Biochemist: The target is a head-tail connector protein, and the binder is an 82-residue minibinder.

Target sequence: MSDVVGAVDLETAKKQLRVEYTEDDALITAYIAAATAQCEQICGREIVKRTDSNALCESVDTVPAAVKTWVLLTVTDLYEKRGASESPVATGRRFYDHLLDGYRTF

Starting binder: SPDEFTEEEIDEIAEIFIEIFRRILGPEAAEELQEAKDEIKARIRRLARELVRETLREMFGKHPQARGVERRFREVFKNDEQ

Co-folded model of the target and the binder:
């Protein structure tokens, strides 16, 4: 179904989350894919190229720092709320969404 | 550890982000971000120091109107490798 190439690798995301065990690897991988897919929707382009001639990058190694930051913060938000009660403030203003403004196709 | 931020650095970085967005989006957006400064700081605290430095550097390159904040950025990272 999703063929998204994650904008960050699993080990980078685990370092951000401070997770050293492997029991959540599949979950974190799914969050990387979800965050990257959302990033692609916001930007209107593939981040790491699959079929899009207007993709931002040819490989994960060249993903800009601002895009990596956005994806990592999004993964962190997803991971840390996975077992907690929902907070109305959690849906509020995410200051980092504007990190993607320079990479949009619109 | 030399790769971690002090609370003073985190506070200044949050203010740098807010001022960058003030210049890009205008004063109303900055006022909203100022009200959320603690959330911004909490997120900066989670990021690797080098990633924050490179993110800010990219923003200055992408947004000429933000370059007036660059001196504050250089002061925070003055002892880091370029």

What is the site like?

Structural biologist: It is mostly helical. The target offers nonpolar Leu73, Phe95 and Leu99, acidic Asp77 and Glu80, and polar groups on Thr69, His98 and Tyr103. All structures and outcomes here are model predictions, so experiments might show something different.

Biochemist: Each variant modifies the template, the best binder so far. What do F21G and I40P do?

Structural biologist: Predicted affinity is far lower, with no reliable pose. In the template, Phe21 rests on the target's His98 and Ile40 on its Phe95. Glycine removes a ring, and proline may disrupt helix 2.

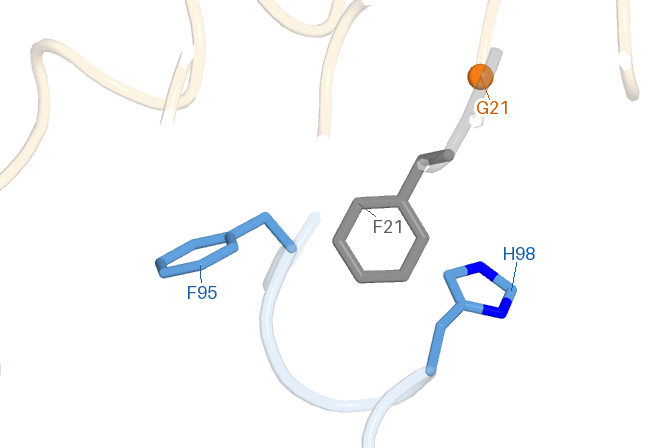
F21G overlaid on the template's pose near target Phe95 and His98, with the old side chain gray, the new orange and target residues blue. Dashes in these pictures mark polar contacts in a single prediction; the text goes by what most predictions agree on, which may be fewer bonds.

Biochemist: And F17W, E32Y and E54Y?

Structural biologist: The calculation strongly disfavors them and cannot place the binder confidently. The original residues meet the target's Phe95, Arg93 and, marginally, Ala65, respectively. Added bulk might crowd these spots.

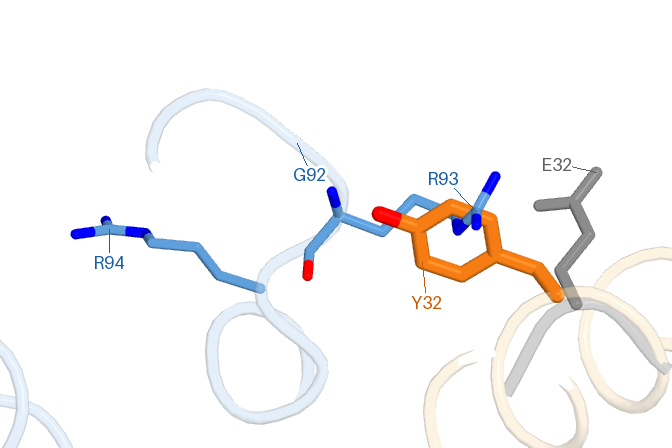
E32Y overlaid on the template's pose near target Arg93 and Arg94.

Biochemist: What about L25S, E32Y and E35Y?

Structural biologist: Predicted affinity is higher, making this the template. Loop residue 25 trades packing for a hydrogen bond to the target's His98. Helix 2 residue 32 leaves the target's Arg93 and also bonds to His98, while 35 still has no steady partner. Hydroxyls plausibly suit that imidazole, though no replacement is isolated.

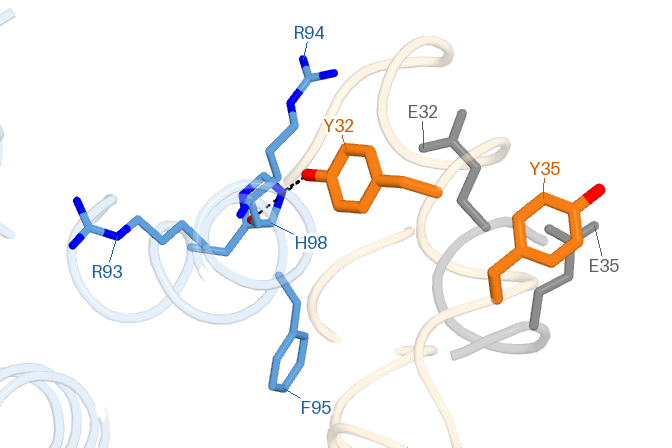
E32Y and E35Y with target Arg93, Phe95 and His98.

Biochemist: How do F21M, E54R and E58R fare?

Structural biologist: They are heavily disfavored by the calculation, leaving the pose uncertain. Binder Glu58 hydrogen-bonds to the target's Tyr103 and the backbone of Ala65 and Ala66. Arginine cannot accept such bonds, and methionine lacks Phe21's flat packing face.

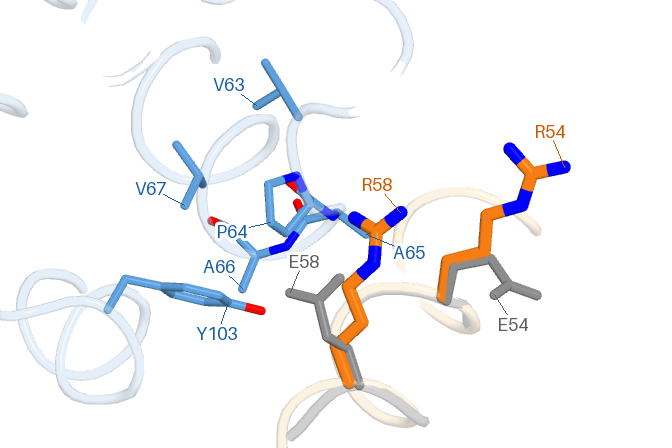
E58R and E54R overlaid on the template's pose near target Ala65, Ala66 and Tyr103.

Biochemist: Suppose we make R43H and T55R.

Structural biologist: Predicted affinity is much lower, and no dependable complex emerges. Histidine probably cannot reproduce binder Arg43's salt bridge to target Asp77. Arginine may overfill the spot where binder Thr55 hydrogen-bonds to target Ala65 and Thr69.

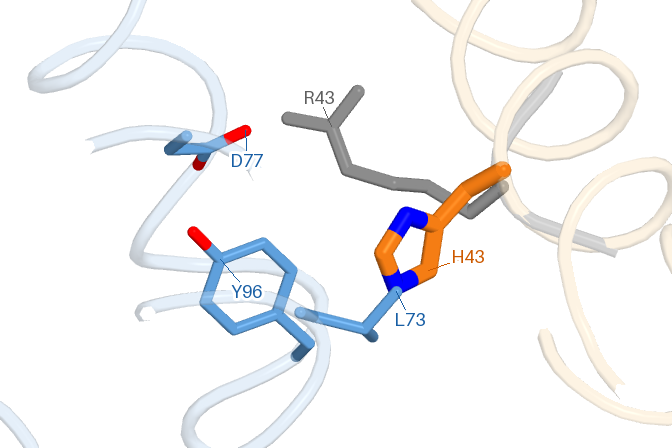
R43H overlaid on the template's pose near target Leu73 and Asp77.

Biochemist: What if L33P accompanies E54R and E58R?

Structural biologist: The calculation strongly disfavors that too, without a trustworthy pose. Binder Leu33 only grazes target Phe95, but proline could distort its helix, and Glu58's acceptor group is again gone.

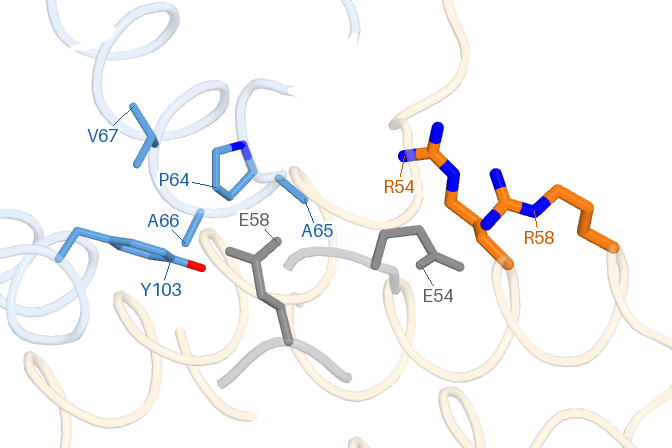
E58R and E54R overlaid on the template's pose near target Pro64, Ala65 and Tyr103.

Biochemist: And E39K with E58S?

Structural biologist: Far lower predicted affinity, and an unresolved placement. Binder Glu39 has no steady partner here, so I suspect serine is too short to replace Glu58's hydrogen bonds.

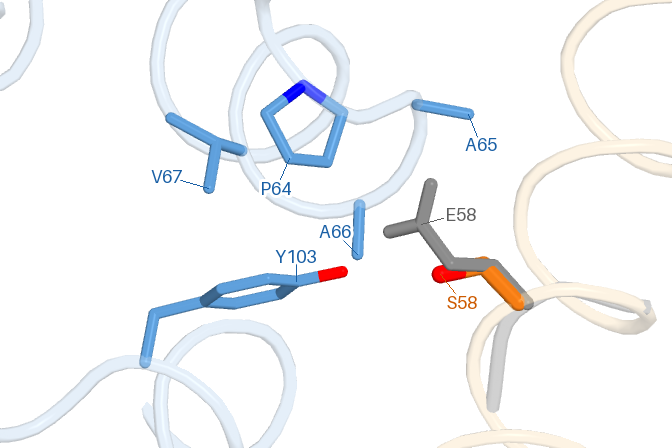
E58S overlaid on the template's pose near target Ala65, Ala66 and Tyr103.

Biochemist: What happens with I24V, L47I and M59F?

Structural biologist: Predicted affinity comes out much lower. The shorter Val24 loses the target's Asp101, but loop residue Ile47 keeps the target's Thr69 and Leu73 and adds Leu72, and Phe59 still meets its Leu99. These contacts hardly explain so large a drop.

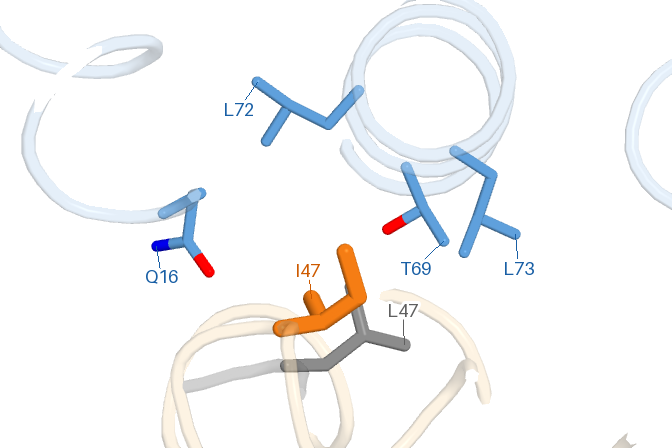
L47I with target Thr69, Leu72 and Leu73.

Biochemist: How about Y32E, I40R and K62R?

Structural biologist: The calculation disfavors them sharply and settles on no convincing pose. Tyr32's bond to target His98 and Lys62's packing on target Tyr103 are at stake, and position 40 would bring charge against the target's nonpolar Phe95.

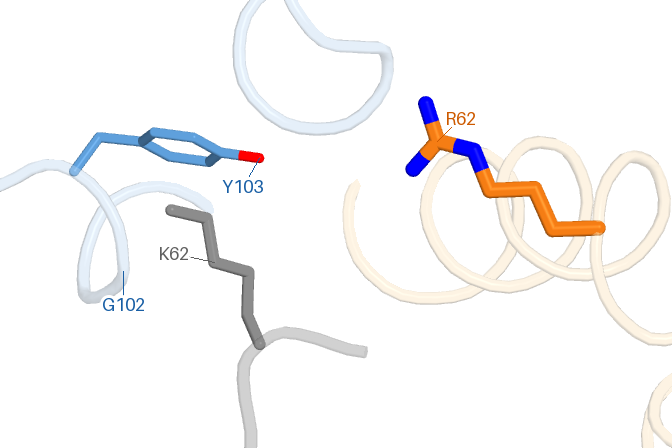
K62R overlaid on the template's pose near target Gly102 and Tyr103.

Biochemist: Take E39V, L47I and K62V.

Structural biologist: Predicted affinity is far lower. Val39 gains the target's Phe95, but Ile47 loses its Thr69, and Val62 scarcely reaches its Tyr103. Lysine's long stem may be what covers that ring.

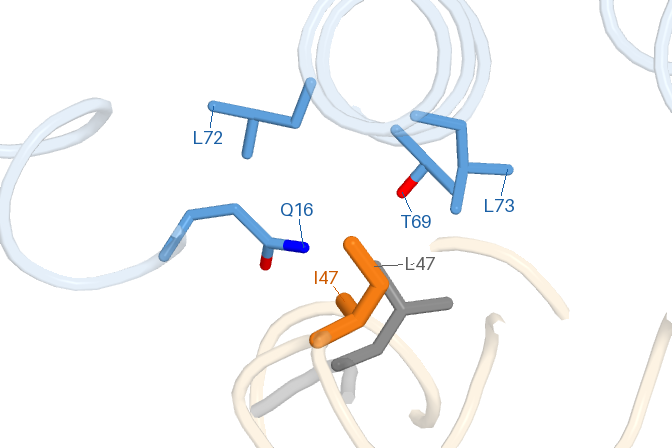
L47I with target Gln16, Thr69 and Leu73.

Biochemist: What do Y32E and R43S give?

Structural biologist: A much lower predicted affinity. Ser43 packs against the target's Leu73 and Phe95 but has no salt bridge to Asp77. Binder residues 25 and 32 both lose their bonds to target His98. Extra packing elsewhere apparently cannot compensate.

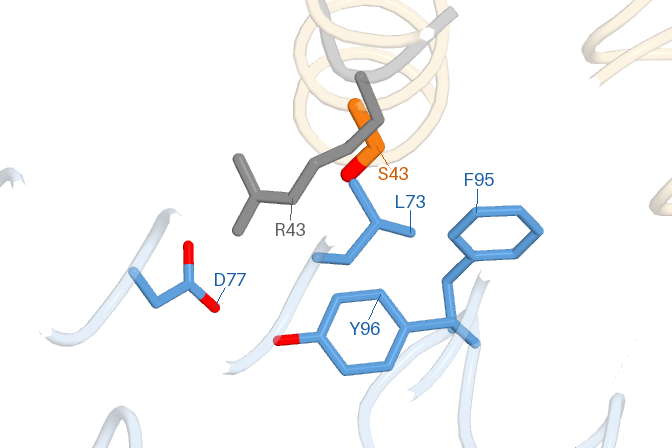
R43S with target Leu73, Asp77 and Phe95.

Biochemist: And E54D with E58D?

Structural biologist: The calculation favors this variant, which becomes the template. Residue 54 still just brushes the target's Ala65. Asp58 gives up the target's Pro64 and Ala65, keeps hydrogen bonds to its Ala66 backbone and Tyr103, and now packs against both. The shorter acid may seat helix 3 more snugly, although Asp54 could contribute.

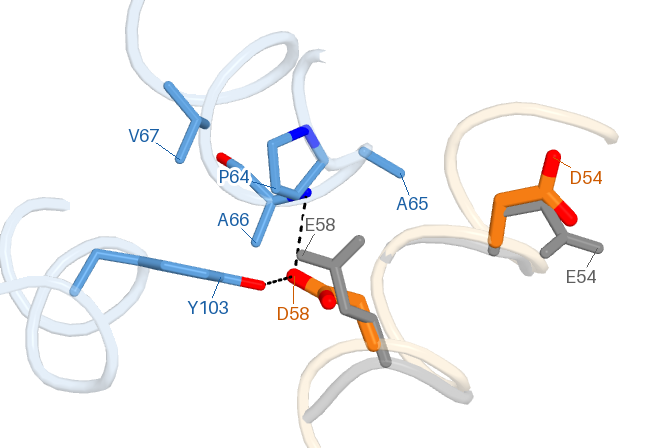
E58D and E54D with target Ala65, Ala66 and Tyr103.

Biochemist: Where do R43Q, L47F and K62D lead?

Structural biologist: To far lower predicted affinity. Phe47 touches more of the target, adding Gln16 and Leu72, but neutral Gln43 forfeits the Asp77 salt bridge. Asp62 loses the target's Tyr103 and the hydrogen bond this template's Lys62 makes to the Gly102 backbone.

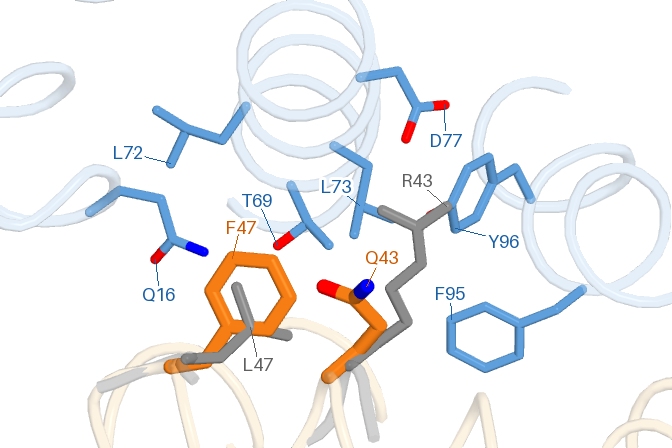
L47F and R43Q with target Gln16, Leu72, Leu73 and Asp77.

Biochemist: What about R43Y, R46E and L51F?

Structural biologist: They are strongly disfavored by the calculation, with the docking left in doubt. The helix 2 arginines pair with the target's Asp77 and Glu80, and Glu46 could repel the latter. Phenylalanine might also crowd Leu51's seat on target Ala65 and Thr69.

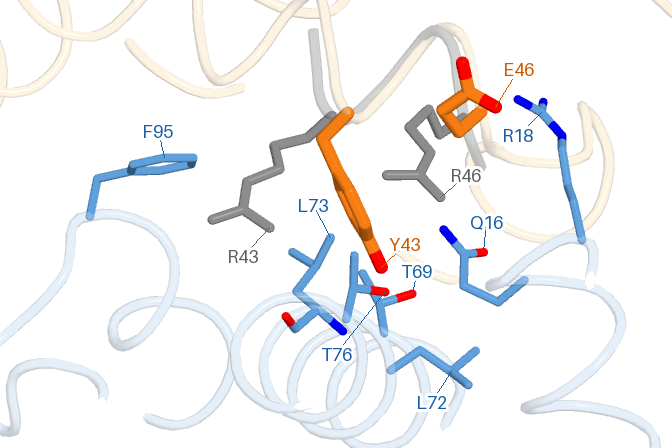
R43Y and R46E overlaid on the template's pose near target Gln16, Leu73 and Thr76.

Biochemist: And R43L with T55K?

Structural biologist: Predicted affinity is again much lower, without a credible pose. Leucine cannot pair with target Asp77, and lysine is probably too long for Thr55's close hydrogen bonds.

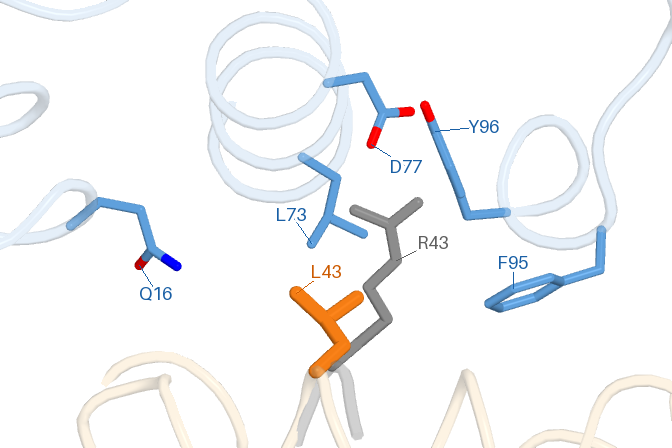
R43L overlaid on the template's pose near target Leu73, Asp77 and Phe95.

Biochemist: How do S25W and R46H compare?

Structural biologist: The calculation heavily disfavors them. Trp25 keeps the hydrogen bond to target His98 and adds packing. His46, however, loses both the salt bridge to target Glu80 and the backbone hydrogen bond with target Gln16, making it the likelier cause.

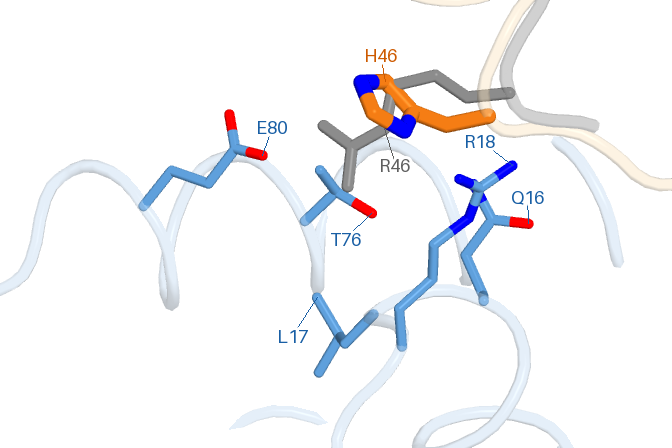
R46H with target Gln16 and Glu80.

Biochemist: Consider F21L, R46V and L51M.

Structural biologist: Predicted affinity ends up far lower. Leu21 retains the target's His98 but loses Phe95 and Leu99. Val46 cannot bridge to target Glu80, and Met51 only skims target Ala65, Thr69 and Leu72. Any of these losses could matter.

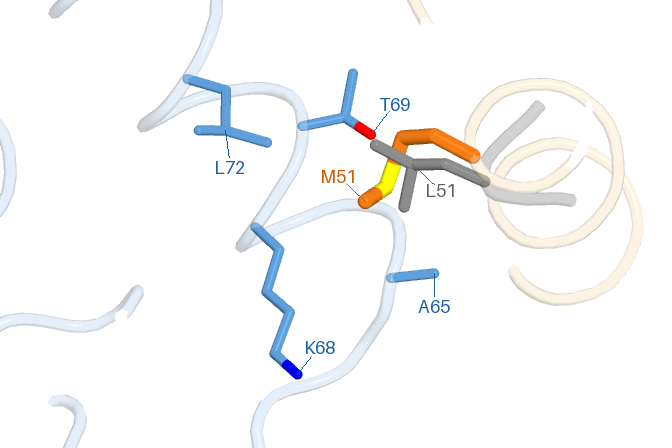
L51M with target Ala65, Thr69 and Leu72.

Biochemist: What of T55F, D58F and K62N?

Structural biologist: The calculation strongly disfavors the set and finds no secure arrangement. These helix 3 positions hydrogen-bond along the target's Ala65, Ala66, Thr69, Gly102 and Tyr103. Phenyl rings offer no polar groups, and asparagine lacks lysine's reach.

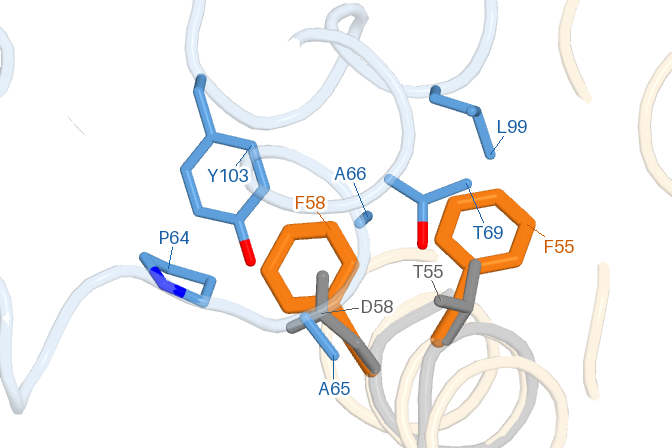
D58F and T55F overlaid on the template's pose near target Ala66, Thr69 and Tyr103.

Biochemist: And Y32E, R43S and H63F?

Structural biologist: Predicted affinity is much lower. Glu32 manages a hydrogen bond to target His98 this time, and loop residue 63 shifts from target Asp101 to Gly102. Ser43 again lacks the Asp77 salt bridge, a plausible common cause with the earlier serine variant.

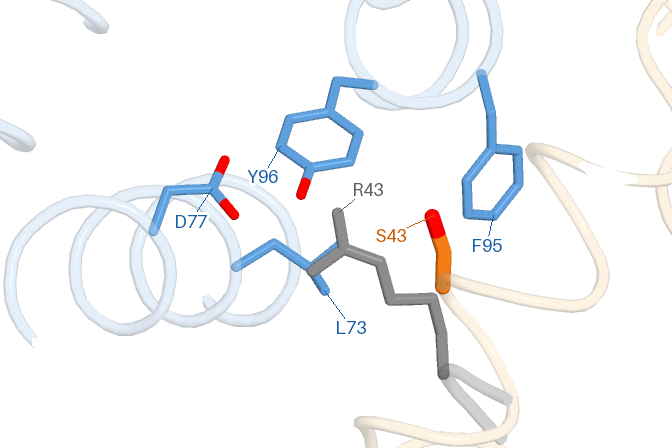
R43S with target Leu73, Asp77 and Tyr96.

Biochemist: Which design is best overall?

Structural biologist: The one carrying L25S, E32Y, E35Y, E54D and E58D. Its predicted affinity is far higher than the starting binder's, and its interface is modelled confidently.

Final binder: SPDEFTEEEIDEIAEIFIEIFRRISGPEAAEYLQYAKDEIKARIRRLARELVRDTLRDMFGKHPQARGVERRFREVFKNDEQ

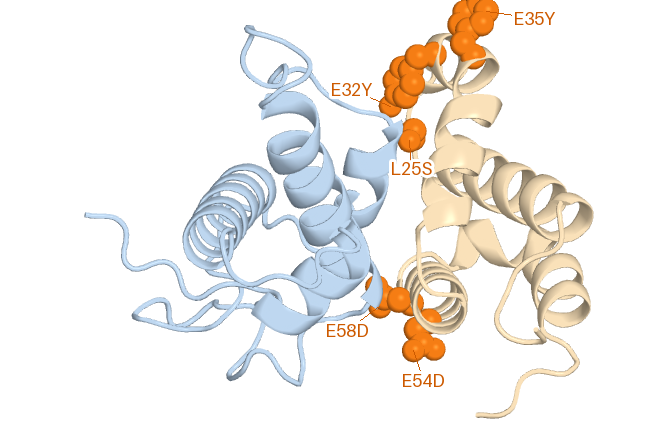
The final complex, with the target pale blue, the binder pale orange and side chains differing from the start as orange spheres.

Biochemist: So what does this target want from a binder?

Structural biologist: The predictions favor arginines at binder positions 43 and 46, opposite the target's Asp77 and Glu80. They favor nonpolar packing from binder Phe21 and Ile40 on target Phe95, Leu47 and Leu51 around Thr69, and Met59 on Leu99. Hydroxyls at 25 and 32 appear to suit the target's His98. On helix 3, small polar Thr55, short acidic Asp58 and long Lys62 supply hydrogen bonds to the target's backbone, Thr69 and Tyr103.

Since replacements come in groups, individual preferences remain inferences. Still, the calculations argue against losing either salt bridge, putting prolines in helix 2, placing bulky residues at 55, or giving up the acid at 58.